# Pairing a minibinder with an exposed strand of a CinA family protein

An exposed β-strand offers backbone hydrogen bonds to almost any strand that lines up beside it, so a selective partner must also suit the surrounding side chains. On this target, a CinA family protein from a Chloroflexota bacterium, those mix small nonpolar patches with acidic and basic groups.

Target sequence: MPEQRELVSLAADLLGVLKHGRRRLAVAESCTGGLVGHLLTEVPGSSDVFVGGAITYDDHLKQQIGVEEKLLEEDGAVSSAVAEAMAAGIRKRSGASLAIGVTGIAGPNGGSEAKPVGLTYVAVADENGVVSEEHIWQADRSTNKQLSAQAALRLALKRVRETSV

Starting binder, 76 residues: LPPGLKAQTVRFIYRPANDDDDDDDGIVVVEIVVVNEDGEELSREFEFEYRGARGRRRVREEVRREQRELVREALQ

Backbone model:
Amino acid sequence: MPEQRELVSLAADLLGVLKHGRRRLAVAESCTGGLVGHLLTEVPGSSDVFVGGAITYDDHLKQQIGVEEKLLEEDGAVSSAVAEAMAAGIRKRSGASLAIGVTGIAGPNGGSEAKPVGLTYVAVADENGVVSEEHIWQADRSTNKQLSAQAALRLALKRVRETSV
Amino acid sequence: LPPGLKAQTVRFIYRPANDDDDDDDGIVVVEIVVVNEDGEELSREFEFEYRGARGRRRVREEVRREQRELVREALQ
């Protein structure tokens, strides 16, 4: 289970690297309900980097940030394709250079055999493309959301470090 | 999560063939990591060409096949 202090430190690392590179960050969140944005805004000076984002909890809101209806129908809202589209969509709408997308099933309900409780996709989009990760968390609802936010921030930090000079 | 696993992670790294949004073609690198309950980590990396949304779906289907194989190895 990640501690709050550890999550805020991770957010600070990400914001620091982005600030040095003069880059801006946006987020599109579903299952995390705004937790990623919250962790980012816990860092003093976050407004220099963090643009904002959207909590696209239902499919209609995902469409409004550019997730295609066909993608939602064919792959489902909890899929790598939708997480990637959420990140790309909020990046485009916000003008940020980097964006995070998160969709998943925090539980305790909503899972299936094909898409179990804990299934989460995190994605990061930038000018070079998109990366995403699939995870299956095995904790309670609150901890699954925290693990999802941690994975999203870690993936973003990894992406920025790999593409920075 | 299959019985006997501690963790599994799939990472997709998309490199589009061009910047226009008319063609969703490119290369995807996929990294699969599984950790069994003994703490042993097995991983595989693949590269696929994809064309459009149906191509991306085919990649995910192939990834599921590879993931099942890696899980099987991890549980032996």
């Amino acid at each position: 289970m990640p501690e709050q202090r550890e999550l805020v430190s991770l957010a600070a690392d990400l914001l620091g690297v982005l600030k040095h590179g003069r880059r801006r960050l946006a987020v599109a969140e579903s299952c995390t309900g705004g937790l990623v944005g919250h962790l980012l805004t816990e860092v003093p000076g976050s407004s220099d980097v963090f643009v904002g984002g959207a909590i696209t909890y239902d499919d209609h809101l995902k469409q409004q940030i550019g997730v295609e209806e066909k993608l939602l129908e064919e792959d489902g809202a909890v899929s790598s394709a939708v997480a990637e589209a959420m990140a790309a969509g909020i990046r485009k709408r916000s003008g940020a250079s980097l964006a995070i997308g998160v969709t998943g099933i925090a539980g305790p309900n909503g899972g299936s055999e094909a898409k179990p409780v804990g299934l989460t996709y995190v994605a990061v989009a930038d000018e070079n493309g998109v990366v995403s990760e699939e995870h299956i968390w095995q904790a309670d609802r609150s901890t699954n959301k925290q693990l999802s936010a941690q994975a999203a921030l870690r993936l973003a930090l990894k992406r920025v470090r790999e593409t920075s000079v | 999560l299959p019985p006997g696993l501690k963790a599994q992670t799939v990472r997709f790294i998309y490199r589009p063939a061009n910047d226009d949004d008319d063609d969703d073609d490119g290369i995807v690198v996929v990294e699969i990591v599984v950790v069994n309950e003994d703490g042993e980590e097995l991983s595989r990396e693949f590269e696929f060409e994809y064309r459009g949304a149906r191509g991306r779906r085919r990649v995910r289907e192939e990834v599921r096949r590879e993931q099942r194989e890696l899980v099987r190895e991890a549980l032996q």

All structures and binding outcomes here are predictions from modeled complexes, not measurements.

The binder lays its first strand along target residues V130 to H135, while its helix presents arginines to nearby carboxylates. Each variant mutates the best binder so far, the incumbent, and is compared with it.

## Variant 1

Modeling places F12H + I13D + A53R above the starting design. On the binder's strand, D13 still touches target V131 and adds a salt bridge to R159. H12 keeps the backbone hydrogen bond to target S132 but gives up packing on S80. On the helix, R53 reaches target E68. The new charge pairs plausibly outweigh like charges nearby, though no mutation is isolated. This variant becomes the incumbent.

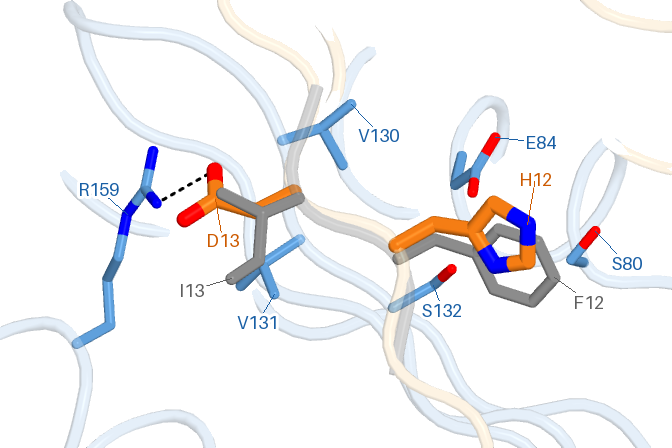
F12H and I13D near target S132, V131 and R159, with old side chains gray, new ones orange and target residues blue. These views use one predicted model apiece and draw its polar contacts as dashes; the description keeps to bonds found in a majority of the models.

## Variant 2

When Y14D + R53W + R64E is introduced, predicted binding declines sharply, and no reliable docked arrangement emerges. The mutations remove a ring that lay against target E84 and V130, along with arginines paired with target E68 and E134. Placing acids beside this acidic surface may compound those losses.

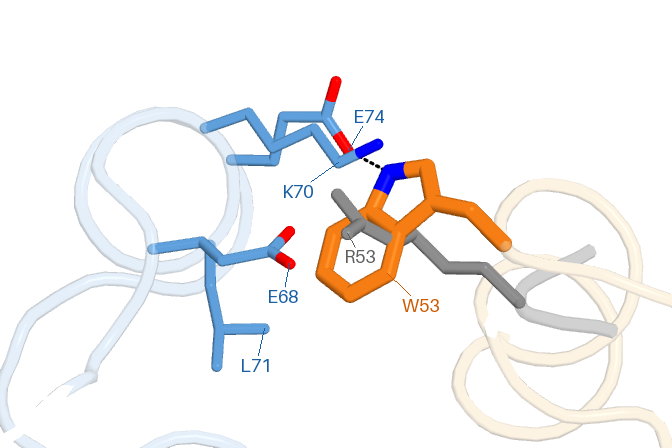
R53W beside target E68, K70, L71 and E74.

## Variant 3

Q8P + Y14W + R64E undermines the modeled interaction. Binder W14 hydrogen-bonds to target E84, but E64 replaces a salt bridge to target E134 with a close approach to acidic D75. Proline at position 8, a marginal contact, also removes a backbone NH from the strand. Either change could mask a useful tryptophan.

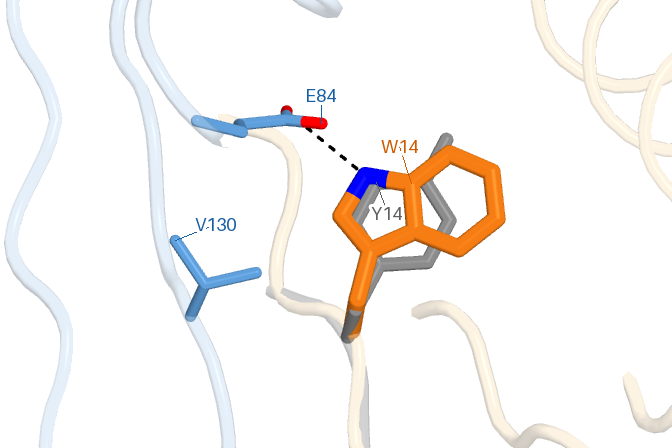
Y14W beside target E84 and V130.

## Variant 4

With R11K + R60Y, the binder's predicted hold loosens greatly. K11 still lies against target V131 and E133, near like-charged K158, but forms no salt bridge. Y60 trades the helix's bridge to target D75 for contacts with S80, A81 and E84. These evidently do not compensate, perhaps because this acidic region prefers a cation.

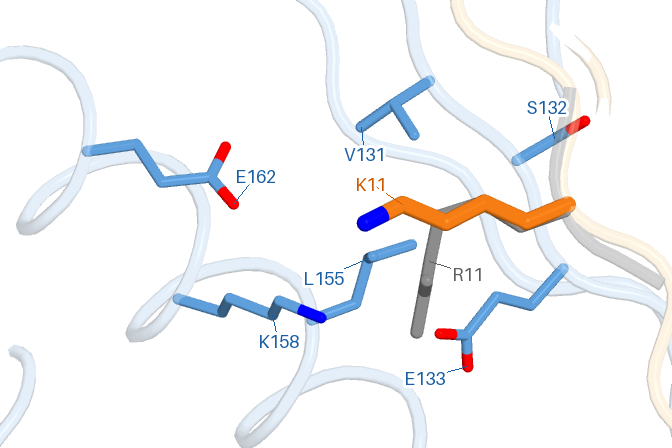
R11K among target V131, E133 and K158.

## Variant 5

The binding outlook for T9I + D21E + R57Y is likely neutral, so the incumbent stays. I9 covers target E133 and H135 as threonine did, and binder loop position 21 still makes no lasting contact. Y57 forfeits salt bridges to target E74 and D75, suggesting that these contribute little, perhaps because water competes for the charges.

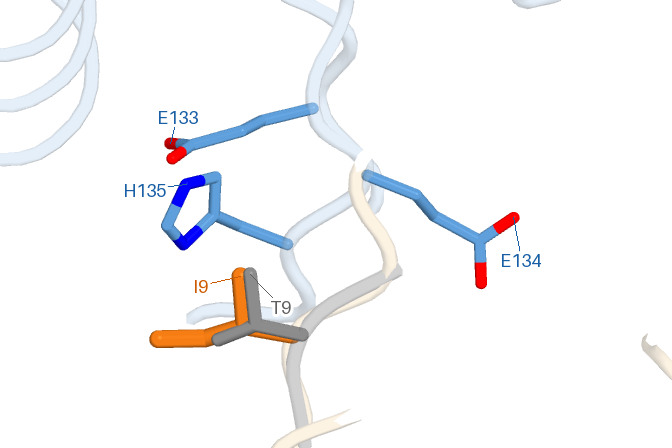
T9I beside target E133 and H135.

## Variant 6

Y14H + P16S is predicted to be detrimental to binding. H14 hydrogen-bonds to target E84 and keeps its contacts with V130, but no longer packs against E84. S16 only grazes target N128. A smaller ring and a more flexible strand end are both plausible costs.

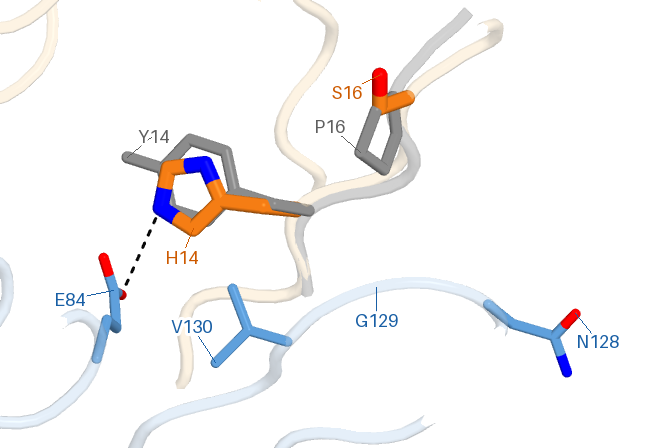
Y14H and P16S near target E84, N128, G129 and V130.

## Variant 7

Modeling places R11K + D13E + R53A far below the incumbent, with no dependable binding geometry. The original residues paired with target E133, R159 and E68, respectively. Alanine cannot form a salt bridge, and the other two mutations preserve charge while altering reach or shape, which may be enough to upset pairing.

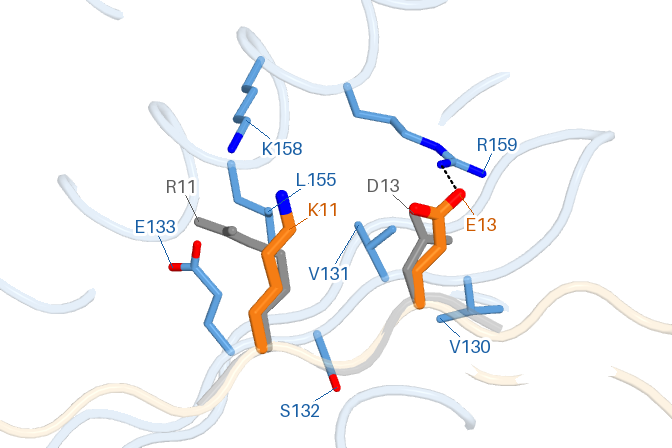
R11K and D13E near target V131, E133, K158 and R159.

## Variant 8

When L1F + R60M + Q67T is introduced, predicted binding falls steeply. At the binder's tip, F1 touches target I136 as well as Q138, while T67 loses a faint contact with E134. Uncharged M60 abandons target D75 and merely brushes S80, and binder R64 loses its bridge to E134. Weakened helix anchoring is the likeliest explanation.

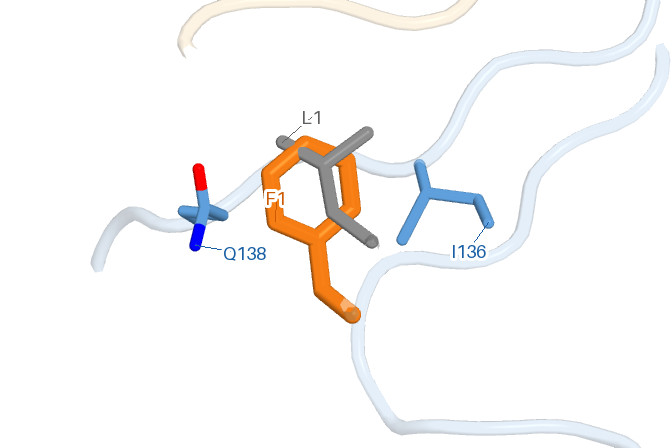
L1F beside target I136 and Q138.

## Variant 9

L1Y + V10D + R60N severely undermines the modeled interaction, leaving no trustworthy pose. Besides changing the residue against target Q138, it again removes binder R60. It also puts aspartate, a poor strand former, where the binder's backbone pairs with target E134, itself an acid.

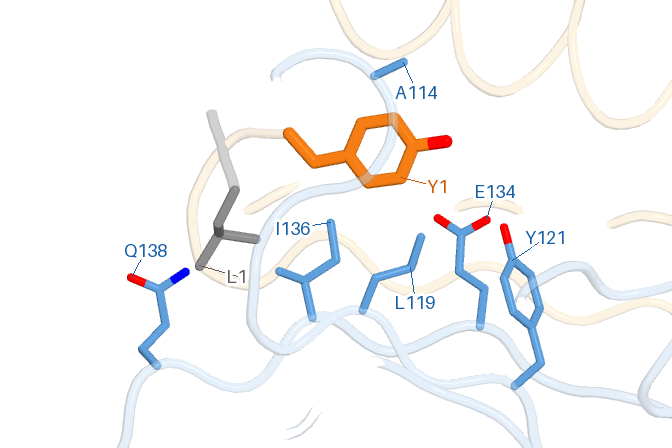
L1Y near target I136 and Q138.

## Variant 10

With T9V + Y14W, the predicted hold tightens, and both mutations enter the incumbent. V9, well suited to a strand, retains packing on target E133 and H135. W14 keeps tyrosine's contacts with target E84 and V130 and adds a hydrogen bond to E84. Binder R60 now engages target S80, A81 and E84. That shift also accompanied tryptophan in variant 3, whose decline therefore probably came from its other mutations.

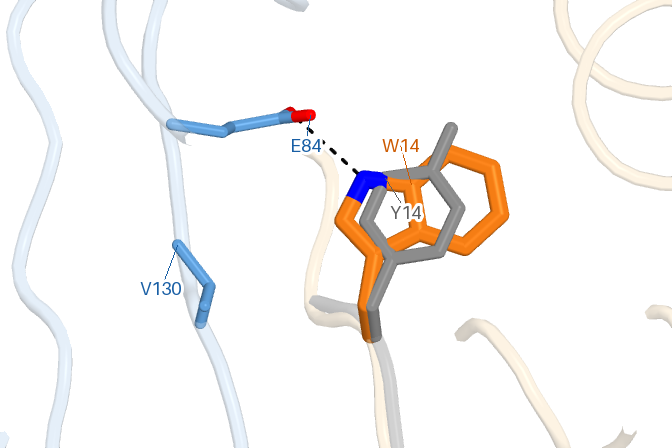
Y14W against target E84 and V130.

## Variant 11

The binding outlook for P16L + D21W is likely neutral, and neither is kept. L16 adds a backbone hydrogen bond to target N128, and previously idle position 21 now rests on target E84, A88 and V130. Binder D13, however, slips off target V131. A wider interface need not be stronger, possibly because ordering a loop costs entropy.

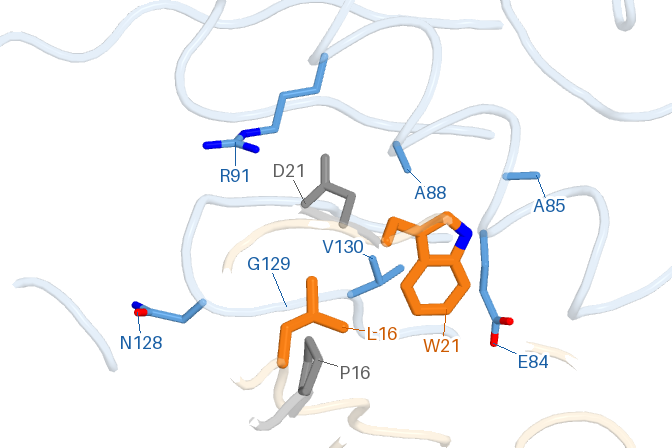
D21W and P16L near target E84, A88, N128 and V130.

## Variant 12

Q8K + R53Y is predicted to leave binding about the same, so the incumbent stands. K8 forms a salt bridge with target E134 as binder R64 loses both E134 and Y121. Y53 exchanges the bridge to target E68 for packing on K70 and a hydrogen bond to E74. Gains and losses appear to cancel.

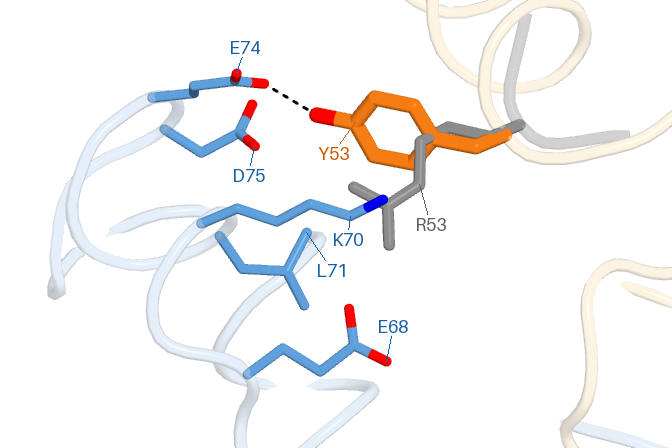
R53Y among target E68, K70 and E74.

## Variant 13

Modeling places R11T + H12L + D21P above the incumbent, which it replaces. T11 still packs on target E133 but gives up the salt bridge and the V131 contact. L12 preserves the backbone bond to target S132, and P21 stays clear of the target. The contacts do not explain the gain; threonine's strand preference or a stiffer loop might.

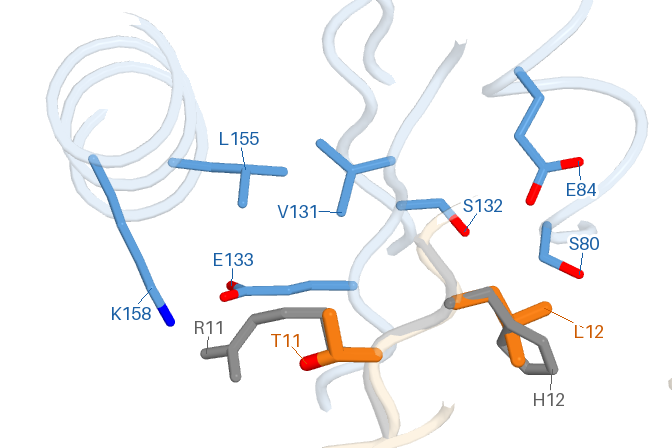
R11T and H12L near target V131, S132 and E133.

## Variant 14

When L12Y + D13E + P16R is introduced, predicted binding drops sharply. Y12 adds packing on target S80, and E13 retains both V131 and the R159 bridge. R16 loses proline's packing on target G129. So small a change in contacts leaves the drop largely unexplained, although longer side chains might strain the strand pairing.

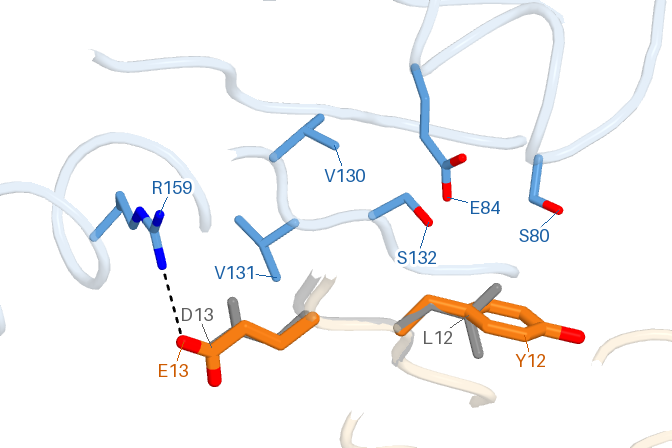
L12Y and D13E near target S80, V131 and R159.

## Variant 15

T11R + L12F + W14F greatly weakens the modeled interaction. R11 regains its bridge to target E133, and F12 keeps the backbone bond to S132. F14 still packs on target E84 and V130, but its ring has no hydrogen-bond donor for E84. Binder R64 also loses target Y121. The restored bridge evidently cannot offset the accompanying changes.

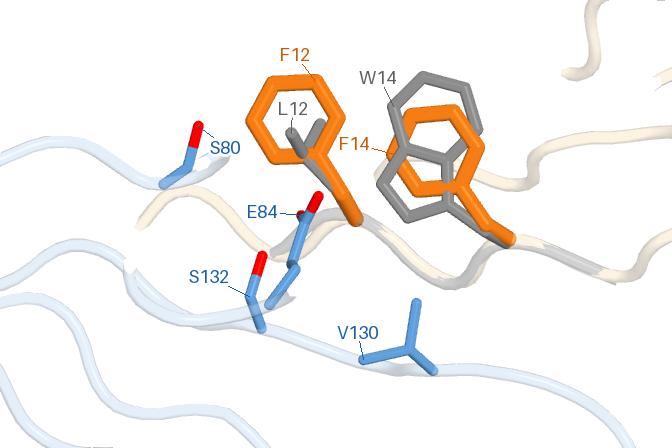
W14F and L12F near target S80, E84, V130 and S132.

## What this target wants

The best design is variant 13, which carries T9V + R11T + F12L + I13D + Y14W + A53R + D21P. It is predicted to bind far better than the start, with a confidently modeled interface.

Final sequence: LPPGLKAQVVTLDWRPANDDPDDDDGIVVVEIVVVNEDGEELSREFEFEYRGRRGRRRVREEVRREQRELVREALQ

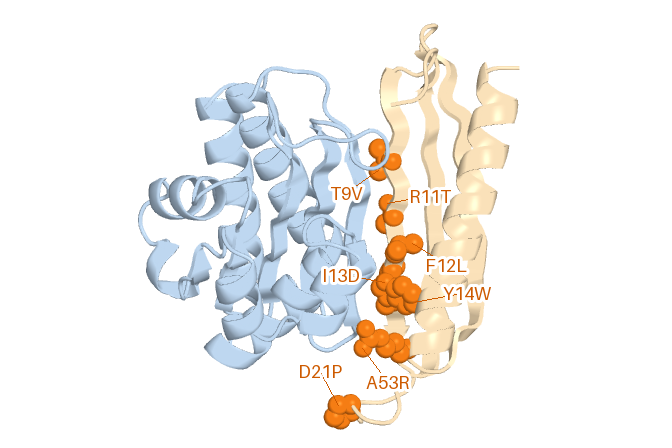
The final complex, with target pale blue, binder pale orange and side chains that differ from the start as orange spheres.

The predictions favor a strand whose positions 10, 12 and 14 pair with the backbones of target E134, S132 and V130. Its preferred side chains are compact and β-branched at 9 to 11, leucine at 12, aspartate at 13 facing target R159, and tryptophan at 14, which both packs and donates a hydrogen bond to target E84. On the helix, they favor arginine at 60 and 64, facing target E84 and E134. Binder positions 21, 53 and 57 appear more tolerant.

Since mutations came in groups, the cautions are inferences. The models discourage replacing binder R60, putting acids at 10, 14 or 64, shrinking the ring at 14, and assuming that a charge-preserving swap or an extra contact will maintain or improve binding.